The surface this nanobody covers on its target, a VWA domain-containing protein from Rhodococcus, is mostly loops, with parts of helices and a little strand. It combines a cluster of phenylalanines with several positively charged side chains.

Target sequence: MSDHKLQRVRLLNPRVIGHGQPISTTTDRNQRAATFVLGEAGSCPDRSSLTIIIADDSASITAQSGHDPLAQRYSEAKRAIDHIGRSCNCRQEFVAIIHFDQPSPLDVPPQRLHRRGRLRLRSGLRSTGARGSSDLSPALDKAERLAKQFRAFDIGVVVMTDFLLTDRDPPEVMGRLISFKGHVHAVALNAEPPQILKNAPHVSISTITQNSEPGATARAVFESMTVNRALATVHHDQEQ

Starting nanobody: EVQLVESGGGLVQAGGSLRLSCVASGITIDDDIMAWYRQPPGNERDWVATIYGRDITYADSVKGRFTVSRDNAKNTLYLQMNSLEPEDTATYYCWDSYDNIWGQGTLVTVSS

A model of the two together, with the target as the first chain:
């Protein structure tokens, strides 16, 4: 009986707790999402950074019964943000949330990763359960305005979508994303990323399917948030 | 409670100057991202300038004419507006990113 069946939390896993309760909370059944490891956040960056998370809540992502078919994506993004916020006190990391639906009451302007800022970010990392737009352009417009306003920061964007866009000119919108001034991370949800993104060597790509290991979205967000940090490490497809 | 209160608006002739103040209470502004926005009559709110730490970024339309500064002892953000033009007529708002808080605004009218 191998240990890969009962994966323990490595961060809280001295041998003393190897048999007993590995984590303290009420989430024991969902502990697979809690048991994944994100790695080391590394050293504080020299420049302030802003990571813009663009989230797709469209019907192509969410289930008709109100179930999110990739139900862990928001909880995993929250955990990546919390992980960095707890690991670092350098006050140079900022995150903003932009939804495809514009304007959205769930949008969160740039926040520091202090406790209050993380609480505000977590309040925006959810879906209302309503059918949403699949147009990327409005959210990308807002992200471009933020990038201009924060052009002294190291800017990155994380786009979480199936890339089944309904914009008037999807190739033009994809070109705008690829040319975005800053780091670009495309997180393809339950779909193959478009070839134009695969052909763009400066674009980071993560593909999340129903077969992905727990923490895949959290790792993608963590990678994007730590791209400019020295000594950051990302655990990948590791000890499940 | 966290509040931002702008003041210093008024009527000024083109070419003139005004200094706007934004007094914060309930928070310490010295490390927050803060910004000035303006809303011209009948238009959407436009970004004017952002300050974070010692770094300040300006919209192209105001660069060289407007200056942002901060007085940590008074917990106050300032916008010095010089060489004012009629197109600068707007209600000016102070914004703090930490709690996504807006002030009530102060009206600036620049006459020809």
């Amino acid at each position: 009986m191998s240990d890969h069946k009962l994966q323990r939390v490595r961060l809280l896993n001295p041998r003393v707790i190897g048999h007993g309760q590995p984590i303290s909370t009420t989430t024991d059944r969902n502990q697979r999402a809690a048991t994944f490891v994100l790695g080391e956040a590394g050293s504080c960056p020299d420049r302030s950074s802003l990571t813009i998370i663009i989230a797709d809540d469209s019907a192509s992502i969410t289930a008709q019964s109100g179930h999110d078919p990739l139900a862990q994506r928001y909880s995993e993004a929250k955990r990546a943000i919390d992980h960095i916020g707890r690991s670092c006190n350098c006050r140079q990391e900022f995150v903003a949330i932009i939804h495809f639906d514009q304007p959205s009451p769930l949008d969160v302007p740039p926040q520091r990763l202090h406790r209050r800022g993380r609480l505000r970010l977590r309040s925006g990392l959810r879906s209302t359960g309503a059918r949403g737009s699949s147009d990327l352009s409005p959210a990308l417009d807002k992200a471009e305005r933020l990038a201009k306003q924060f052009r002294a920061f190291d800017i990155g964007v994380v786009v979480m979508t199936d890339f089944l866009l309904t914009d008037r000119d999807p190739p033009e919108v994809m070109g705008r994303l690829i040319s975005f001034k800053g780091h670009v991370h495309a997180v393809a949800l339950n779909a193959e990323p478009p070839q134009i993104l695969k052909n763009a060597p400066h674009v980071s790509i993560s593909t999340i399917t129903q077969n992905s290991e727990p923490g895949a979205t959290a790792r993608a967000v963590f990678e994007s948030m730590t791209v400019n940090r020295a000594l950051a490490t990302v655990h990948h497809d590791q000890e499940q | 409670e966290v509040q931002l209160v702008e003041s210093g608006g008024g009527l000024v002739q083109a070419g003139g100057s005004l200094r706007l103040s934004c007094v914060a209470s309930g928070i310490t502004i010295d490390d927050d991202i803060m910004a000035w926005y303006r809303q011209p009559p009948g238009n959407e709110r436009d970004w004017v300038a952002t300050i974070y730490g010692r770094d300040i970024t300006y919209a192209d339309s105001v660069k060289g004419r407007f200056t942002v500064s901060r007085d940590n002892a008074k917990n106050t953000l300032y916008l010095q507006m010089n060489s004012l033009e009629p197109e600068d007529t707007a209600t000016y708002y102070c914004w703090d990113s930490y709690d996504n808080i807006w002030g009530q605004g102060t009206l600036v009218t620049v006459s020809s």

Numbering is sequential along each chain, with no antibody scheme. All structures and outcomes here are computed predictions about the interface, not measurements.

## Candidate 1: D31N and T57S

Binder D31, in CDR1, forms a salt bridge with target R91, and T57, in CDR2, rests against target R151. The predicted interface with both changes is better than the starting one, so both carry forward. N31 hydrogen-bonds to R91, and S57 to the backbone of target A152. Binder W47, Y52 and D55 also gain contacts. The smaller serine may let CDR2 settle closer, but neither change is tested alone.

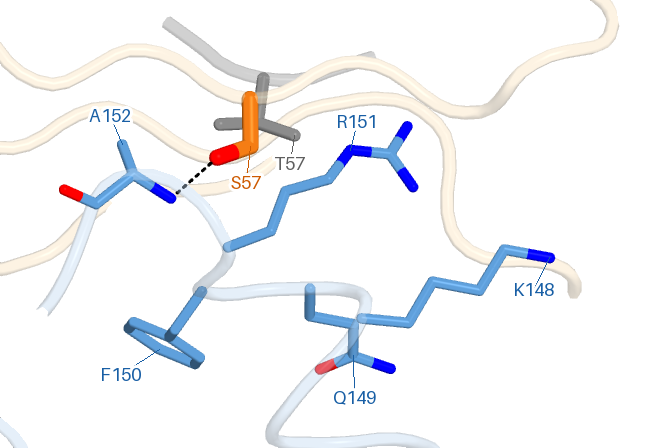
T57S beside target R151 and A152, with the old side chain gray, the new one orange and target residues blue. Each close-up shows one of several predicted models, with close polar atoms joined by dashes; the text follows the consensus of the predictions, so the two can differ.

## Candidate 2: D55T

Binder D55, in CDR2, hydrogen-bonds to target S48 and lies against A152 and F153. With D55T, binding is expected to decrease, so aspartate stays. Threonine keeps only the F153 contact, while binder I33 loses target F153 and binder Y98 loses target H114. The missing S48 bond is a plausible cause.

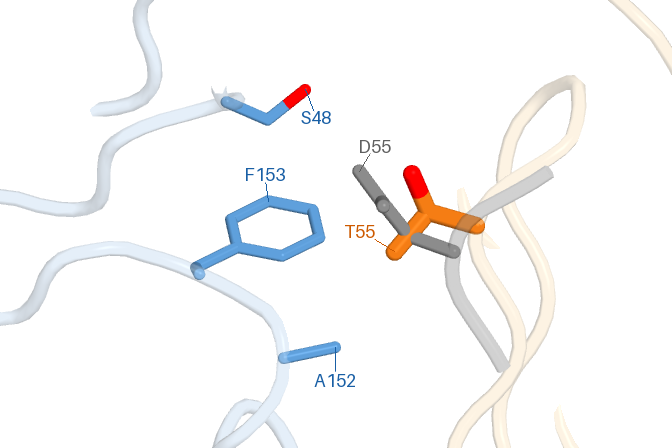
D55T with target S48, A152 and F153.

## Candidate 3: Y52F

Binder Y52, in CDR2, sits against target F94 and F153 and hydrogen-bonds to the R91 backbone. The short version for Y52F: much weaker predicted binding. Phenylalanine still meets both rings and also touches target S48 and Q92, but the hydrogen bond is gone. Since only a hydroxyl is removed, that bond probably matters a great deal.

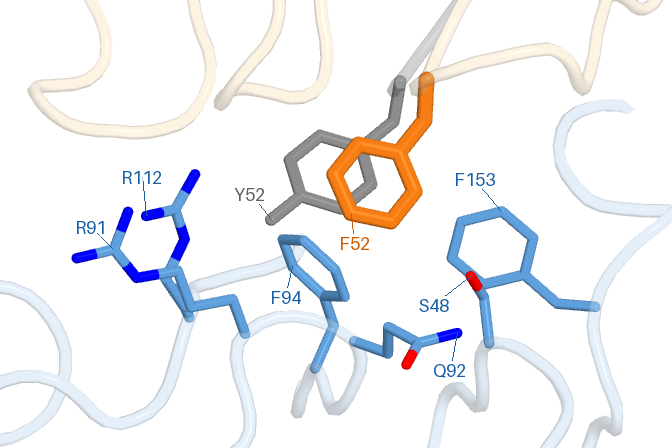
Y52F among target S48, R91, Q92, F94 and F153.

## Candidate 4: S57E and S97Q

Binder S57 bonds to the backbone of target A152. S97, in CDR3, bonds to the backbone of target P110 and, through its own backbone, to Q111. The modelled interface for this pair is far worse than that of the best design so far. Neither new residue can be placed reliably. Longer side chains may not fit so near the target's backbone, though either change could be responsible.

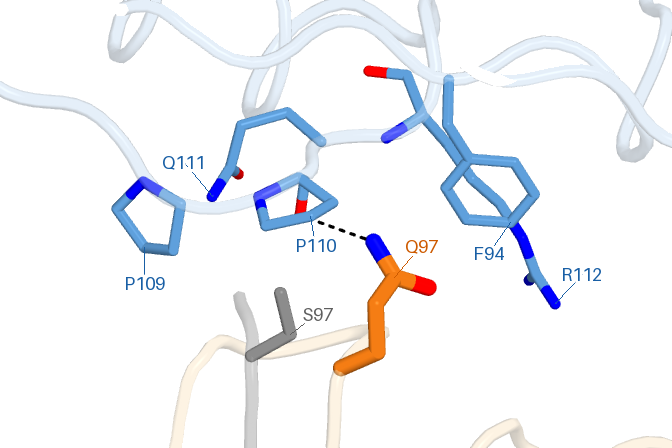
S97Q near target P109, P110 and Q111.

## Candidate 5: Y98E

Binder Y98, in CDR3, leans on target H114 and R116, hydrogen-bonds to R116, and uses its backbone to bond with Q111 and R120. With Y98E, binding is expected to increase, and the change is kept. Glutamate preserves both backbone bonds and hydrogen-bonds to H114. An acidic side chain probably suits this arginine-rich patch better than a bulky ring.

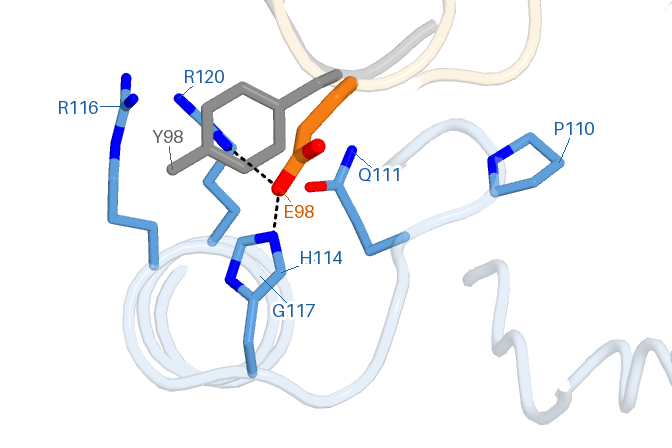
Y98E with target Q111, H114, R116 and R120.

## Candidate 6: S57Y

Tyrosine replaces the binder serine that bonds to the backbone of target A152. In short, the prediction for S57Y is much worse binding, so serine remains. The tyrosine has no dependable position from which to read contacts. Crowding against the target loop is a reasonable guess.

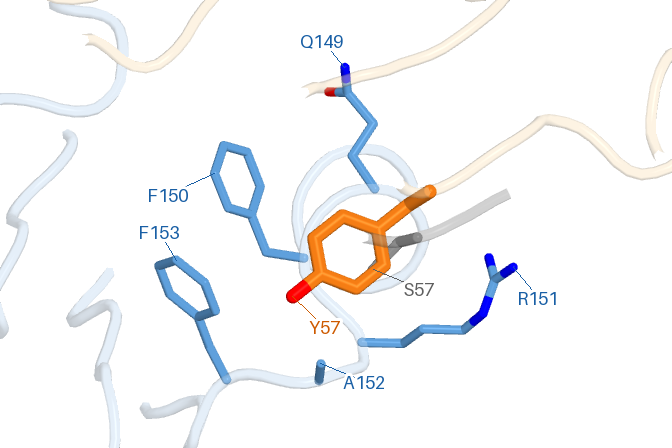
S57Y beside target residues Q149 through F153.

## Candidate 7: D30S

Binder D30, in CDR1, makes no consistent contact with the target. The predicted interface for D30S is about equal to that of the best design so far, which keeps D30. Serine finds no lasting partner either, which probably explains why losing the charge matters so little.

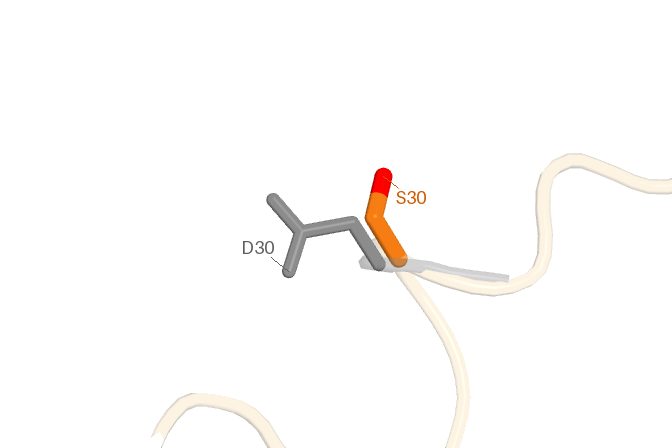
D30S, with no target residue near enough to draw.

## Candidate 8: N31E and S57V

Binder N31 hydrogen-bonds to target R91 and, through its backbone, to R112, while S57 holds the backbone of target A152. With both changed, binding is expected to fall sharply. E31 makes a salt bridge with R91 and keeps the R112 bond. V57 touches target R151 and A152 without a hydrogen bond, and binder T50 loses its bond to the backbone of target Q149. Valine, branched and lacking a hydroxyl, may displace CDR2, but its effect cannot be separated from that of N31E.

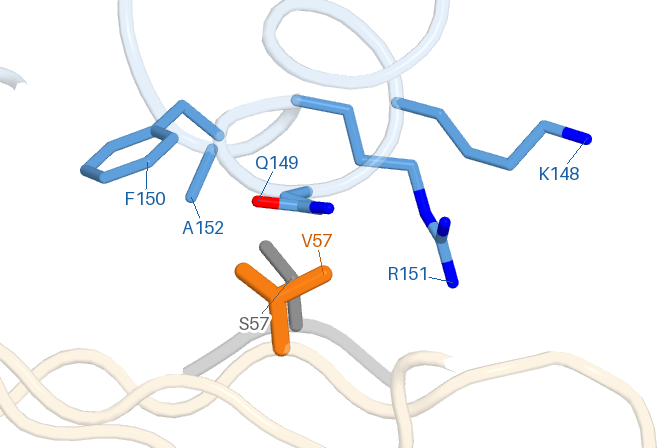
S57V with target Q149, R151 and A152.

## Candidate 9: Y52D

Aspartate replaces the binder tyrosine that links target F94, F153 and the R91 backbone. The prediction for Y52D comes down to far weaker binding. No trustworthy arrangement emerges for the aspartate. It is probably too short to make the same backbone bond, and its charge is a poor match for two phenylalanines.

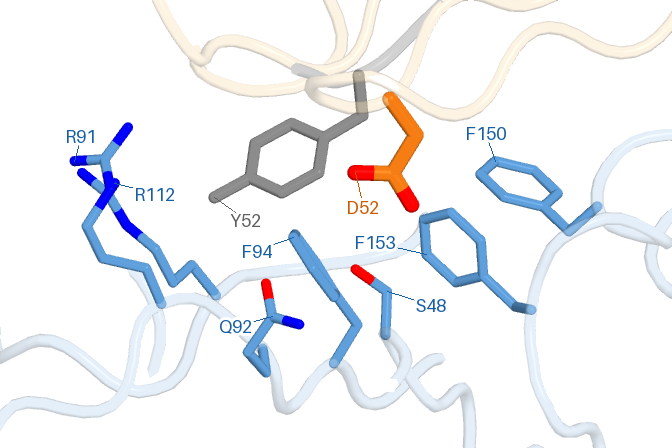
Y52D laid onto the earlier design's pose, near target R91, F94 and F153.

## Candidate 10: E98W

Binder E98 hydrogen-bonds to target H114, and its backbone bonds to Q111 and R120. The computed interface for E98W is far worse than that of the best design so far. Tryptophan keeps the backbone bonds and spreads over target H114, R116, G117 and R120. Elsewhere, binder Y52 gains target R112 and binder I33 loses target F153. The broader contact apparently cannot replace glutamate's charge and hydrogen bond, consistent with the earlier comparison against tyrosine.

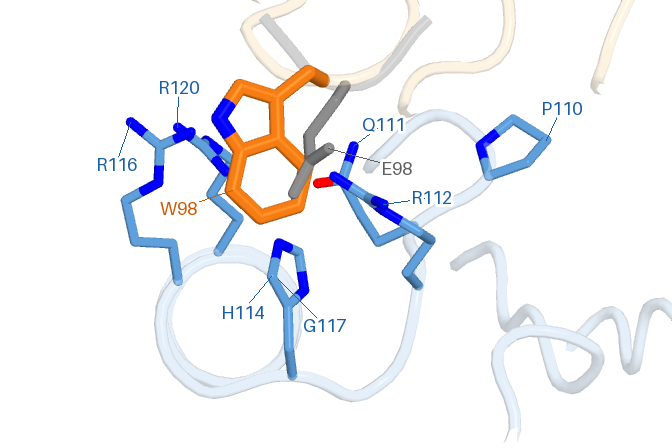
E98W with target H114, R116, G117 and R120.

## Candidate 11: I33K and S57Y

Binder I33, in CDR1, nestles against target F94, F150 and F153, and S57 bonds to the backbone of target A152. Once both are changed, binding is expected to drop steeply. The placement of both new residues is uncertain. Burying lysine among aromatic rings should be costly, but S57Y already does badly alone, so this says little about I33K.

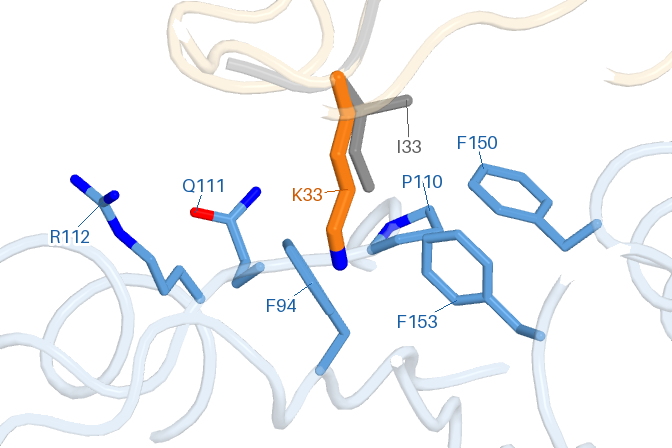
I33K laid onto the earlier design's pose, among target F94, F150 and F153.

## Candidate 12: I33Y and Y52I

Binder I33 and Y52, which both touch target F94 and F153, exchange side chains. Put briefly, predicted binding is much worse. Neither residue settles into a reliable position. The phenylalanine cluster seems to need a particular arrangement of shapes, and isoleucine at 52 has no hydroxyl to offer the backbone of target R91.

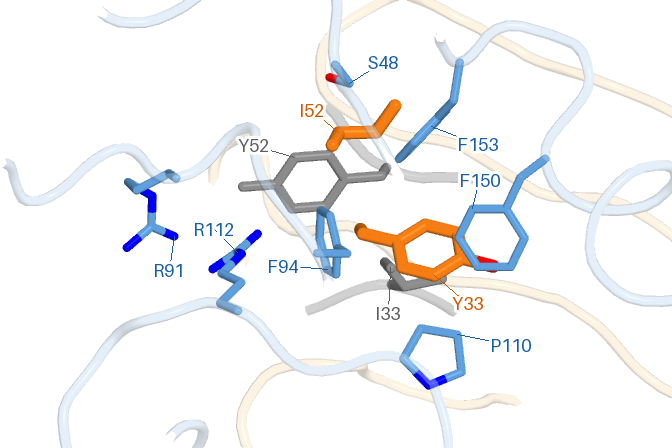
I33Y and Y52I with target R91, F94, F150 and F153.

## Candidate 13: D32H and D99E

Binder D32, in CDR1, has no regular target partner, while D99, in CDR3, forms salt bridges with target R116 and R120. The modelled interface for this pair is better than that of the best design so far, and both changes carry forward. H32 only grazes target R112, and E99 keeps the same salt bridges. Glutamate's extra reach might improve their geometry, but the contacts neither explain the gain nor show which change supplies it.

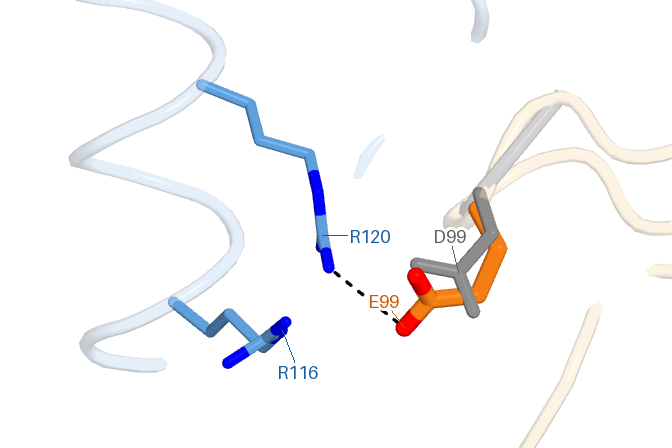
D99E with target R116 and R120.

## Candidate 14: T50H and E98N

Binder T50, in CDR2, bonds to the backbone of target Q149 and touches F150. Besides its backbone bonds, binder E98 now has a salt bridge with target R112 and rests on H114. With these changes, binding is expected to decrease greatly. The new contacts cannot be assigned with confidence. Histidine may be too bulky and asparagine gives up the negative charge, so either or both could be at fault.

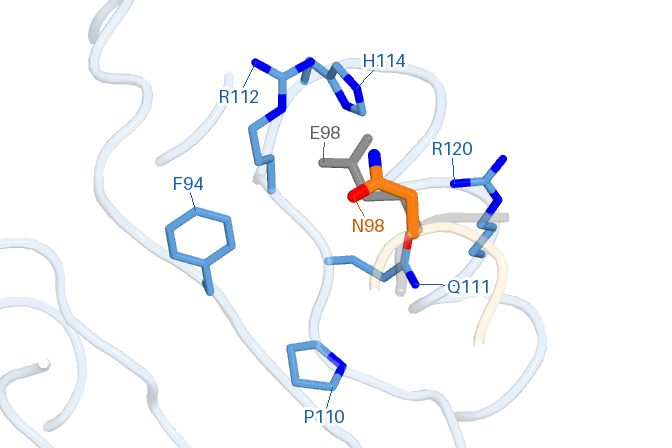
E98N near target Q111, R112, H114 and R120.

## Candidate 15: S57Y

S57Y is now made alongside H32 and E99, in a design where binder S57 only brushes target Q149 through A152. The short answer is far worse predicted binding. Tyrosine again has no well-defined placement. Because serine shows no hydrogen bond here, lack of room looks a likelier explanation than a lost bond.

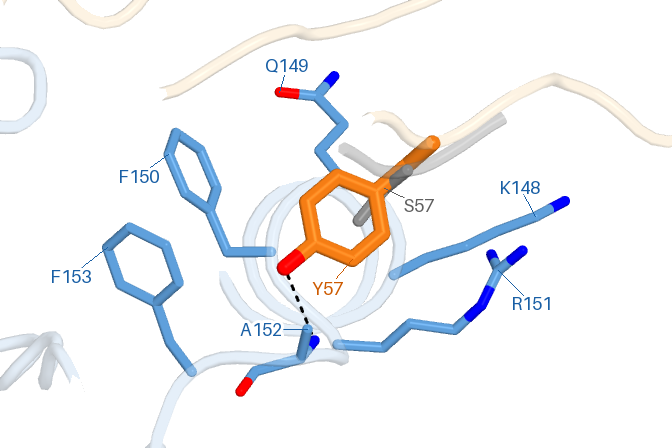
S57Y beside target residues K148 through F153.

## The best design and what the target favors

Candidate 13 is the best overall, carrying D31N, D32H, T57S, Y98E and D99E. It is predicted to bind far better than the start, and confidence in its modelled interface is moderate.

Final sequence: EVQLVESGGGLVQAGGSLRLSCVASGITIDNHIMAWYRQPPGNERDWVATIYGRDISYADSVKGRFTVSRDNAKNTLYLQMNSLEPEDTATYYCWDSEENIWGQGTLVTVSS

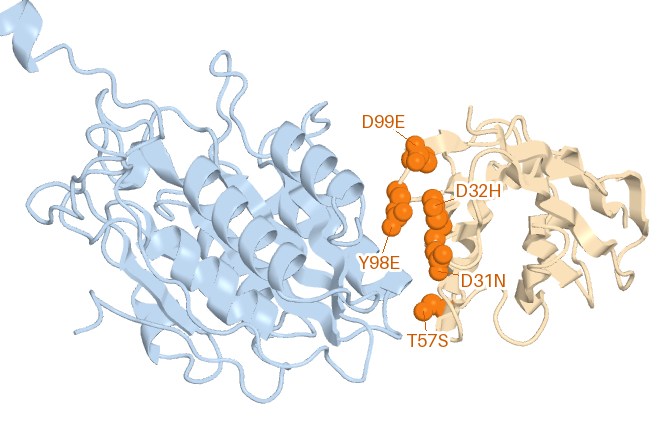
The whole final complex, with the target pale blue, the binder pale orange and side chains that differ from the start as orange spheres.

Over the target's phenylalanine cluster, the predictions favor binder Y52, with both its ring and its hydroxyl, next to a hydrophobic I33, although position 33 is only varied in pairs. Nearby, they favor aspartate at 55 to reach target S48 and a small serine at 57. Facing target R112, R116 and R120, they favor acidic side chains at binder 98 and 99.

Hydrogen bonds from binder N31, T50 and S97 support these regions. Framework residues Y37, W47, Y58 and D60 hold the target's K148 to R151 stretch, and binder W95 and N100 cover target P109, though none of these six is varied.

The predictions argue against bulk at 57, aromatic rings at 98, threonine at 55 and replacing Y52, even with phenylalanine. Touching more of this target is not enough if the change costs a well-placed hydrogen bond or a matching charge.